# Antibody Fv variants against a staphylococcal YueH-like protein

The starting design was an antibody Fv placed against a largely helical patch of a YueH-like family protein from Staphylococcus. All structures and changes in binding were computed, not measured.

Target sequence: MQIRHLPDDTRVYLHKDDQIHHYFVGIPDYNWSLELTTHVDTCEMKEEIIMHLFTIFDEQKCTQIATRVIEWIDEY

Starting Fv, numbered sequentially along each chain: VH: QITLKESGPTLVKPTQTLTLTCTFSGFDSSGEVWILSWIRQPPGKALEWLASIFARDGKLYNPSLKSRLTVTKDTSKNQVVLTMTNMDPVDTATYYCARWSNGAFRYWGQGTLVTVSS VL: DIQMTQSPSSLSTSVGDRVTITCRASQDIDDRLAWYQQKPGKAPKLLIYDATTLQSGVASRFSGSGSGTDFTFTISSLQPEDVATYFCQQREGLPLTFGQGTKLEIK

Predicted complex (target, then binder):
Amino acid sequence: MQIRHLPDDTRVYLHKDDQIHHYFVGIPDYNWSLELTTHVDTCEMKEEIIMHLFTIFDEQKCTQIATRVIEWIDEY
Amino acid sequence: QITLKESGPTLVKPTQTLTLTCTFSGFDSSGEVWILSWIRQPPGKALEWLASIFARDGKLYNPSLKSRLTVTKDTSKNQVVLTMTNMDPVDTATYYCARWSNGAFRYWGQGTLVTVSS
Amino acid sequence: DIQMTQSPSSLSTSVGDRVTITCRASQDIDDRLAWYQQKPGKAPKLLIYDATTLQSGVASRFSGSGSGTDFTFTISSLQPEDVATYFCQQREGLPLTFGQGTKLEIK
Repeated sequence: MQIRHLPDDTRVYLHKDDQIHHYFVGIPDYNWSLELTTHVDTCEMKEEIIMHLFTIFDEQKCTQIATRVIEWIDEY
Repeated sequence: QITLKESGPTLVKPTQTLTLTCTFSGFDSSGEVWILSWIRQPPGKALEWLASIFARDGKLYNPSLKSRLTVTKDTSKNQVVLTMTNMDPVDTATYYCARWSNGAFRYWGQGTLVTVSS
Repeated sequence: DIQMTQSPSSLSTSVGDRVTITCRASQDIDDRLAWYQQKPGKAPKLLIYDATTLQSGVASRFSGSGSGTDFTFTISSLQPEDVATYFCQQREGLPLTFGQGTKLEIK
């Protein structure tokens, strides 16, 4: 499990579970988490993140969070 | 300027499948983020969110209706299509296409009344 | 699902009067609430988002307040063109849900 930070220092937990082919993303400050299948490309993962944030945050914030998470997944 | 327009049949018989089309313009359909939704309103009743479709074909459905709904898009025609199976008189409503932007439904089509009766 | 309960269901009052409509959420929705105006035969129009923020181009006589579960929509001085149904909508969770509306009429 990795701990990463958004630009405002919000803590994000990222874990890759190879046994079930998922990433887990958790953001405790938002009371939010999401499991992402590795069976899709990163563009589809990005949209899946946005689909679970768009009611909570505006478009700019949703895009920021999703972009950062995908960057971290690409670095994993 | 963003525009949305619903089209499809105005009368449907019980058990038939409804197909509605939303034709949109005024935003870049090849853009990374846009969200179009179907919302209905039975006469004199509350609005009900049905489904949303995202730029990369992500889809969300109202769980109470999920087994009856399919939303698709054809970006070459600037269209989003709602299909609703097994129509019943209680499904009589005005159906709207709306765009979600920054925490609200900020753009709406004019709506189309669909009547379900024998 | 998050239920949105509006009151009153209808209201009849005079031009120039102050109008107050309330919306109660079945759970804490923070400030994640919008108010819409819908005139007969027309699509809804966004008036207020994030509970208190006036949408661009909307008259200043409209306002919103509240957070958590209890929200208030106010028209400071009713105008003839304000005859419509007003309803709230929460964005805290899916499914997105709307109040049943308050029909506003002029005496």

CDR-H2 lay against a target helix, with the backbone of heavy Ala55 through Gly58 hydrogen-bonded to target Glu47. Heavy Ile35, Phe54, Leu60 and Trp100 gathered around target Phe54, while light Arg91 engaged target Thr55 and Ile56, and heavy Asn102 met target Asp58 and Glu59. Salt bridges joined heavy Glu32 to target Lys46 and heavy Arg56 to target Asp41. This design was the first baseline.

## 1. Heavy E32R

Bearing the heavy E32R swap, the binder was predicted to bind less strongly. The CDR-H1 glutamate had paired with target Lys46, whereas the variant could not be placed reliably. Arginine may have turned that attraction into repulsion, and the baseline stayed.

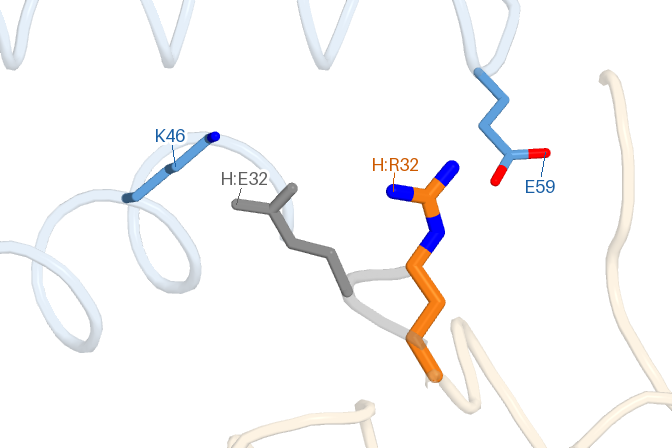
Heavy E32R laid onto the earlier pose near target Lys46 and Glu59, with the old side chain gray, the new one orange and target residues blue. These views use one predicted model apiece and draw its polar contacts as dashes; the text counts only contacts that most of the models share.

## 2. Heavy R56L + light R32E + light E92D

Heavy R56L + light R32E + light E92D probably left the modelled binder holding less tightly. Heavy Leu56 kept arginine's contacts with target Cys43 and Glu47 but could not pair with Asp41. The light positions only grazed the target before and after. Heavy Val33 gained packing against target Ile50, while heavy Glu32 lost its salt bridge. Lost charge pairing may explain the decline, and the swaps were dropped.

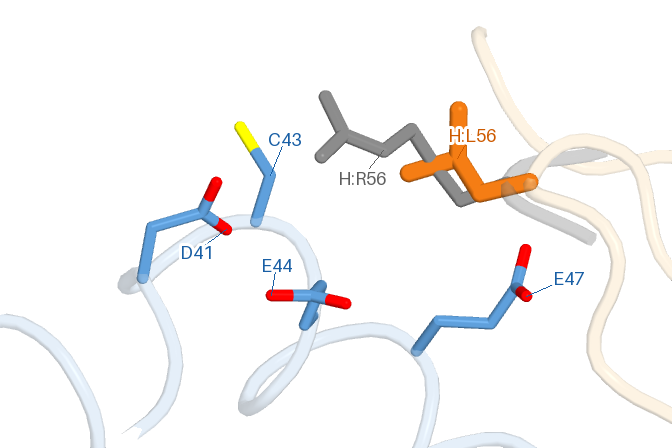
Heavy R56L beside target Asp41, Cys43, Glu44 and Glu47.

## 3. Heavy V33H + R56K + G58L

The heavy V33H + R56K + G58L swaps severely compromised predicted affinity. Heavy Val33 had rested against target Glu59, and heavy Arg56 and Gly58 had held target Glu47. No dependable pose remained. Replacing a flexible glycine may have distorted CDR-H2, but no single swap could be blamed, and none was kept.

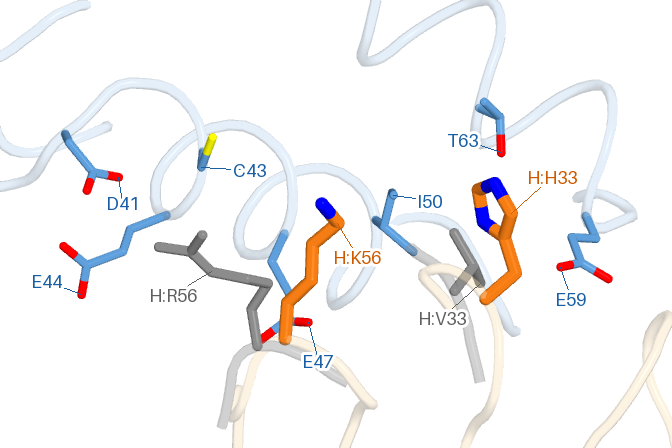
Heavy R56K and V33H laid onto the earlier pose, near target residues including Asp41, Glu47 and Glu59.

## 4. Light L96Y

With light L96Y, the binder was predicted to bind far less strongly. This CDR-L3 leucine had only brushed target Thr55, yet tyrosine left the docking uncertain. The larger ring may not have fitted there, and leucine was retained.

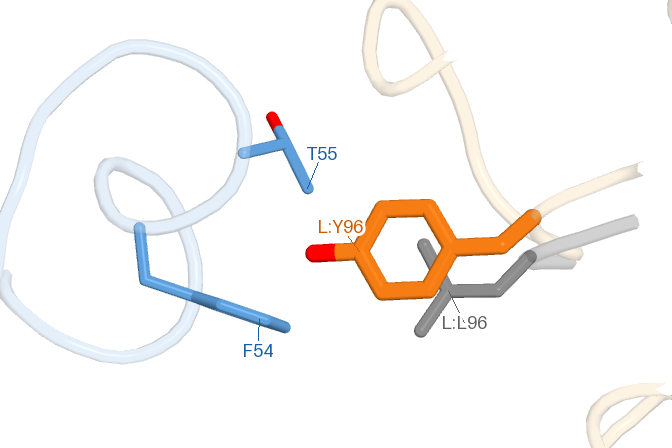
Light L96Y beside target Phe54 and Thr55.

## 5. Heavy F54D

Heavy F54D was expected to leave the binder holding more tightly, and the variant became the baseline. The CDR-H2 phenylalanine had contacted target Glu47, Met51 and Phe54. Aspartate kept only the Met51 packing and sat near the like charge of Glu47, which would normally be unfavorable.

The pose shifted, however. Heavy Arg56 formed a salt bridge with target Glu47, heavy Leu60 reached target His52, and light Arg32 settled against target Ile56. These gains may have outweighed the loss of the heavy Glu32 salt bridge and of backbone hydrogen bonds from heavy Ala55 and Arg56.

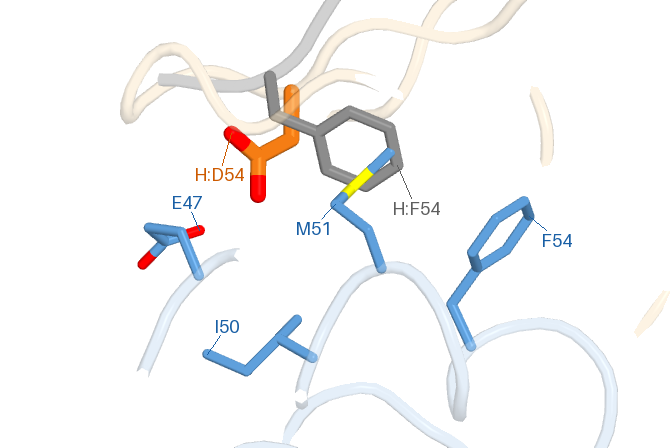
Heavy F54D among target Glu47, Ile50, Met51 and Phe54.

## 6. Heavy S29A

The heavy S29A swap left predicted affinity about the same. Neither residue made a lasting target contact from this CDR-H1 position, so the hydroxyl appeared dispensable. The baseline was unchanged.

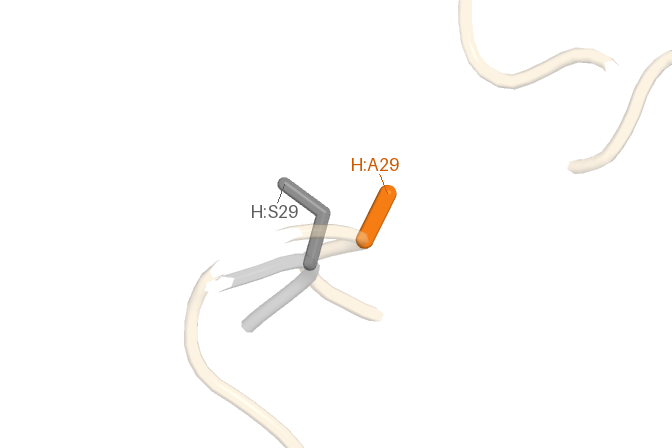
Heavy S29A, with no target residue near enough to be drawn.

## 7. Heavy D28S + D54F + S101E

Carrying heavy D28S + D54F + S101E, the binder was predicted to bind much less strongly. Heavy Phe54 recovered its original packing, and the pose shifted to restore CDR-H2 backbone bonds to target Glu47. The heavy Arg56 salt bridge to that residue disappeared, as did packing against target His52.

Heavy position 28 stayed out of contact, while heavy Glu101 in CDR-H3 skimmed target Glu59. An added acid may have been unwelcome near this acidic surface, although its effect was not isolated. The baseline stood.

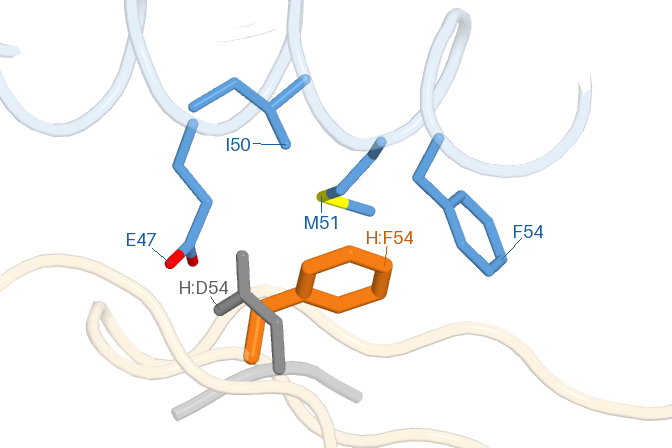
Heavy D54F with target Glu47, Ile50, Met51 and Phe54.

## 8. Heavy I35V + heavy R56M + light R32K

By prediction, heavy I35V + heavy R56M + light R32K left the binder holding far less tightly. In the baseline, heavy Ile35 touched target Phe54, heavy Arg56 paired with target Glu47 and Glu59, and light Arg32 lay against target Ile56. The variant had no well-defined pose and was discarded. Lost charge and shorter side chains could each have contributed.

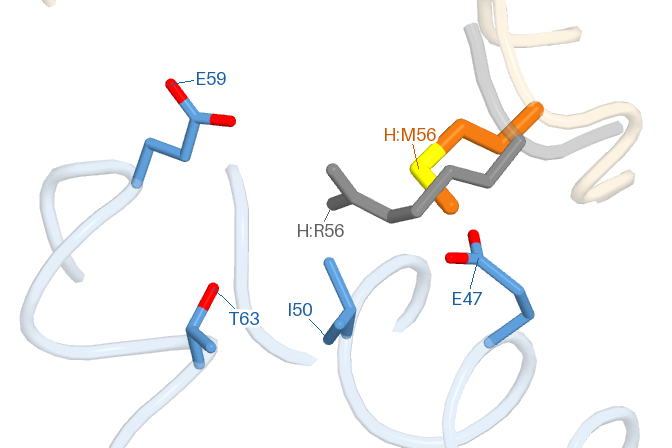
Heavy R56M near target Glu47, Ile50, Glu59 and Thr63.

## 9. Heavy D54F + R56L + S101E

The heavy D54F + R56L + S101E swaps compromised computed affinity and were not adopted. In a shifted pose, heavy Phe54 regained its packing and heavy Asp57 and Gly58 bonded to target Glu47, but contact with target His52 was lost. Heavy Leu56 touched target Cys43 and Glu47 without arginine's salt bridges, a plausible cost. Heavy Glu101 made no persistent contact, leaving its share unclear.

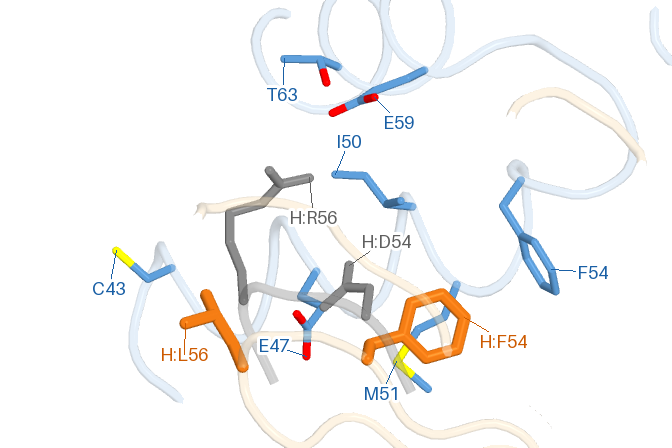
Heavy R56L and D54F with target residues including Cys43, Glu47, Met51 and Phe54.

## 10. Heavy D54Y

Bearing heavy D54Y, the binder was predicted to bind far less strongly. Aspartate had touched target Met51, whereas tyrosine gave no trustworthy pose. Because phenylalanine could dock from this position, the extra hydroxyl may have been difficult to accommodate. Aspartate stayed in the baseline.

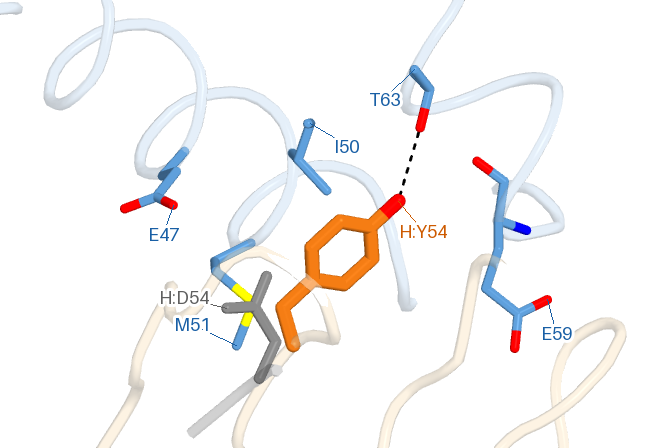
Heavy D54Y near target Glu47, Ile50, Met51, Glu59 and Thr63.

## 11. Light R91S

Light R91S probably left the modelled complex much less tightly bound. The CDR-L3 arginine had lain against target Thr55 and hydrogen-bonded to the backbone of Thr55 and Ile56. With serine, presumably too short to reach those groups, the binder found no reliable placement. Arginine was kept.

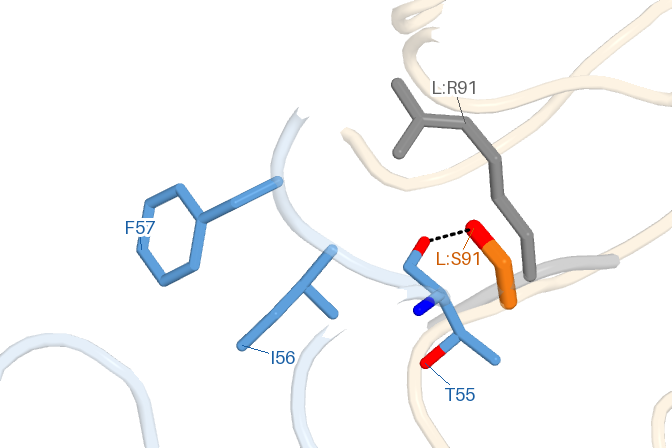
Light R91S beside target Thr55, Ile56 and Phe57.

## 12. Heavy S30D + D54F + G103L

The heavy S30D + D54F + G103L swaps boosted predicted affinity and were carried forward as the baseline. Where glycine had made no steady contact, heavy Leu103 in CDR-H3 nestled against target Thr55, Phe57 and Asp58. Heavy Phe54 again covered target Glu47, Met51 and Phe54, while heavy position 30 remained off the interface.

The pose moved, restoring CDR-H2 backbone bonds to target Glu47 but giving up its salt bridge with heavy Arg56, along with packing against target His52 and Ile56. Surface newly buried by leucine was a plausible source of the gain, although no variant tested that swap alone.

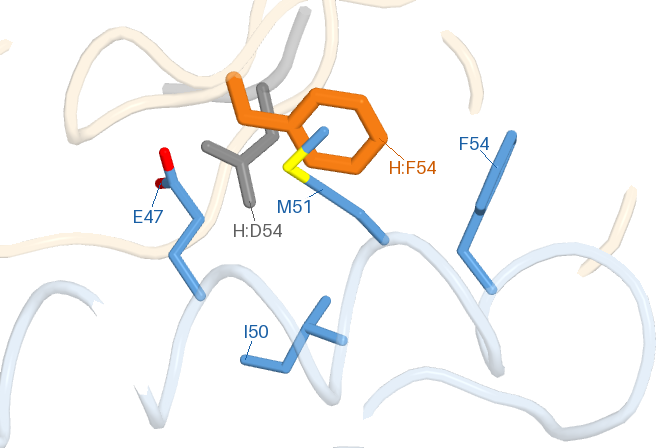
Heavy D54F facing target Glu47, Ile50, Met51 and Phe54.

## 13. Heavy D28S + light R32Y + light Q55E

With heavy D28S + light R32Y + light Q55E, the binder was predicted to bind with about the same strength. Heavy position 28 and light position 55 had no stable target contact, and light Tyr32, like arginine, only grazed target Ile56. These peripheral changes in charge appeared to matter little, and the baseline remained.

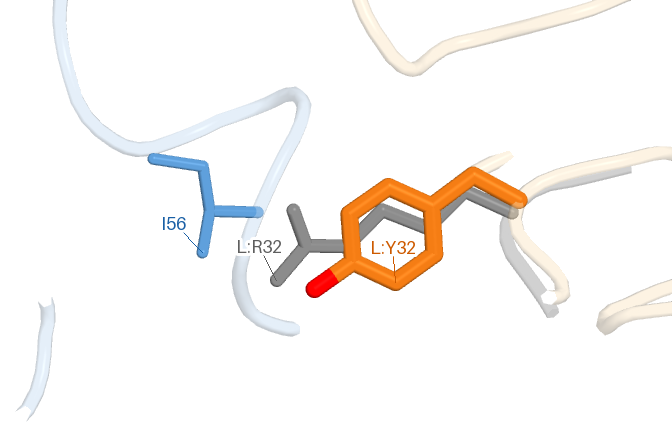
Light R32Y next to target Ile56.

## 14. Light R32Y

Alone, light R32Y was expected to leave the binder holding about as tightly. Contact between this CDR-L1 position and target Ile56 stayed marginal, suggesting that the swap had hidden no large effect in the preceding variant. It was not adopted.

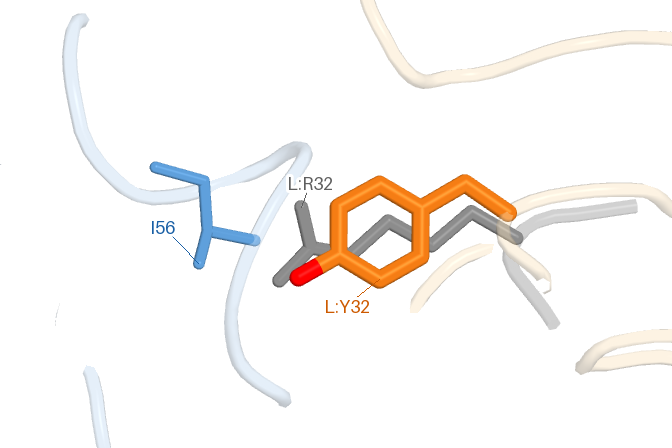
The single light R32Y swap beside target Ile56.

## 15. Heavy R56S

The heavy R56S swap sharply reduced predicted affinity and was rejected. Serine still touched and hydrogen-bonded to target Glu47, but that residue lost its backbone bonds from heavy positions 55 to 57 and its packing with heavy Phe54. A new backbone bond from heavy Asn102 to target Glu59 did not compensate. Arginine had no salt bridge in this baseline, so it may have helped to seat the loop.

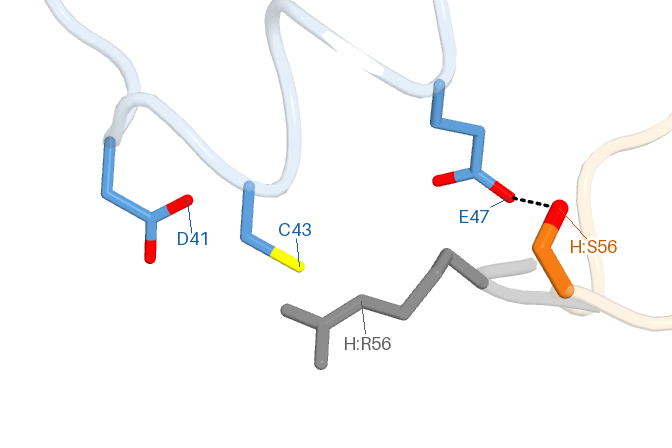
Heavy R56S with target Asp41, Cys43 and Glu47.

## 16. Heavy A55K + R56W + W100M

Bearing heavy A55K + R56W + W100M, the binder was predicted to bind far less strongly. Heavy Lys55 lost contact, and although heavy Trp56 lay against target Glu47 and Ile50, the loop's backbone bonds to Glu47 vanished. Heavy Met100 still touched target Phe54 but lacked tryptophan's hydrogen bond to its backbone and packing against target Thr55. Losses in either loop could have outweighed new contacts from light Arg91 and Leu94. The baseline held.

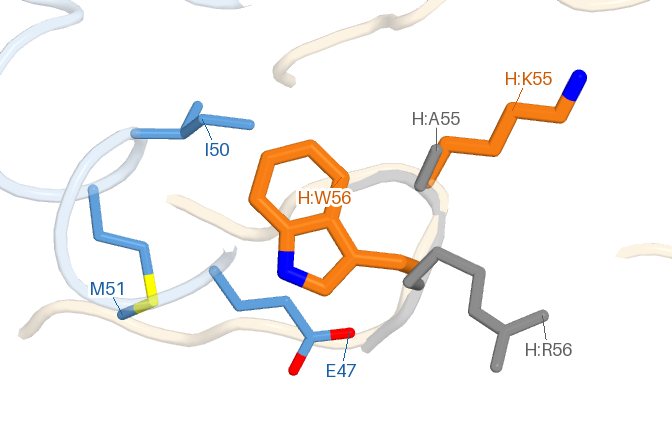
Heavy R56W and A55K near target Glu47, Ile50 and Met51, with the old binder laid onto the new pose.

## 17. Heavy F54W

Heavy F54W probably left the modelled binder holding much less tightly. Tryptophan touched target Glu47, Met51 and Phe54 as phenylalanine had, and heavy Ser101 gained a hydrogen bond to target Glu59. The contacts did not explain the decline, and phenylalanine was retained.

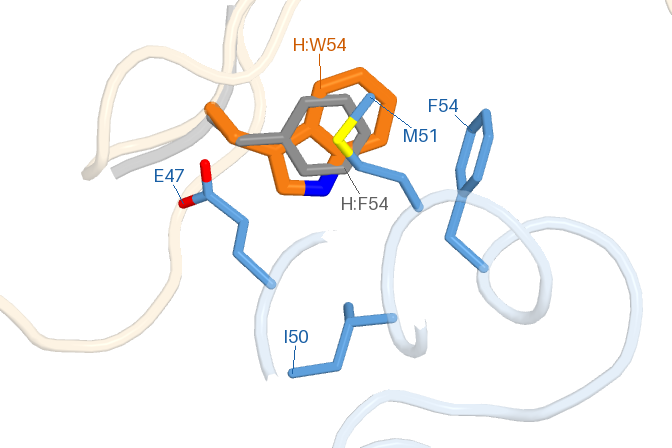
Heavy F54W against target Glu47, Ile50, Met51 and Phe54.

## The final design and what the target favors

Variant 12 was the best overall, with a confidently modelled interface and far better predicted binding than the start. Because heavy position 54 had reverted to phenylalanine, its only net changes were heavy S30D + G103L.

Final Fv: VH: QITLKESGPTLVKPTQTLTLTCTFSGFDSDGEVWILSWIRQPPGKALEWLASIFARDGKLYNPSLKSRLTVTKDTSKNQVVLTMTNMDPVDTATYYCARWSNLAFRYWGQGTLVTVSS VL: DIQMTQSPSSLSTSVGDRVTITCRASQDIDDRLAWYQQKPGKAPKLLIYDATTLQSGVASRFSGSGSGTDFTFTISSLQPEDVATYFCQQREGLPLTFGQGTKLEIK

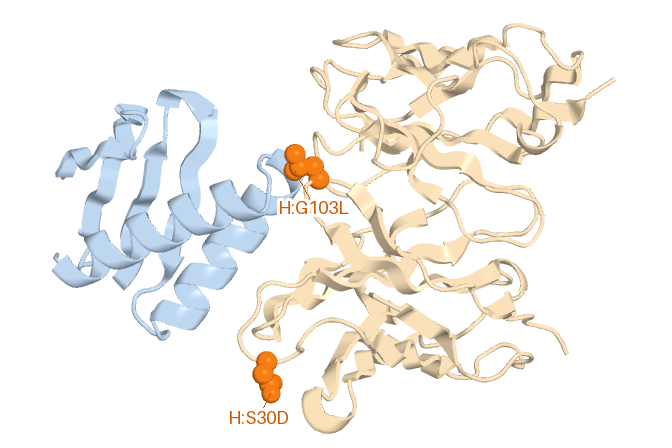
The whole final complex, with the target pale blue, the binder pale orange and side chains that differ from the start as orange spheres.

The predictions favored a binder that held target Glu47 with the backbone of heavy residues 55 to 58 and surrounded target Phe54 with the hydrophobic side chains of heavy Ile35, Phe54, Leu60 and Trp100. Along target Phe54 to Glu59, they favored side chains able to hydrogen-bond to the backbone, namely heavy Trp100, light Arg91 and heavy Asn102. Heavy Leu103 added nonpolar packing there, although its benefit was never separated from that of heavy Asp30.

Arginine was preferred at heavy position 56, since every variant replacing it fared worse, though only serine was tested alone. Heavy position 54 accepted phenylalanine or, in a shifted pose, aspartate, which did better in the starting background. Tyrosine and tryptophan there were strongly disfavored. The predictions also argued against serine at light 91, tyrosine at light 96, arginine at heavy 32 and, less certainly, glutamate at heavy 101. Peripheral swaps such as heavy S29A and light R32Y offered little.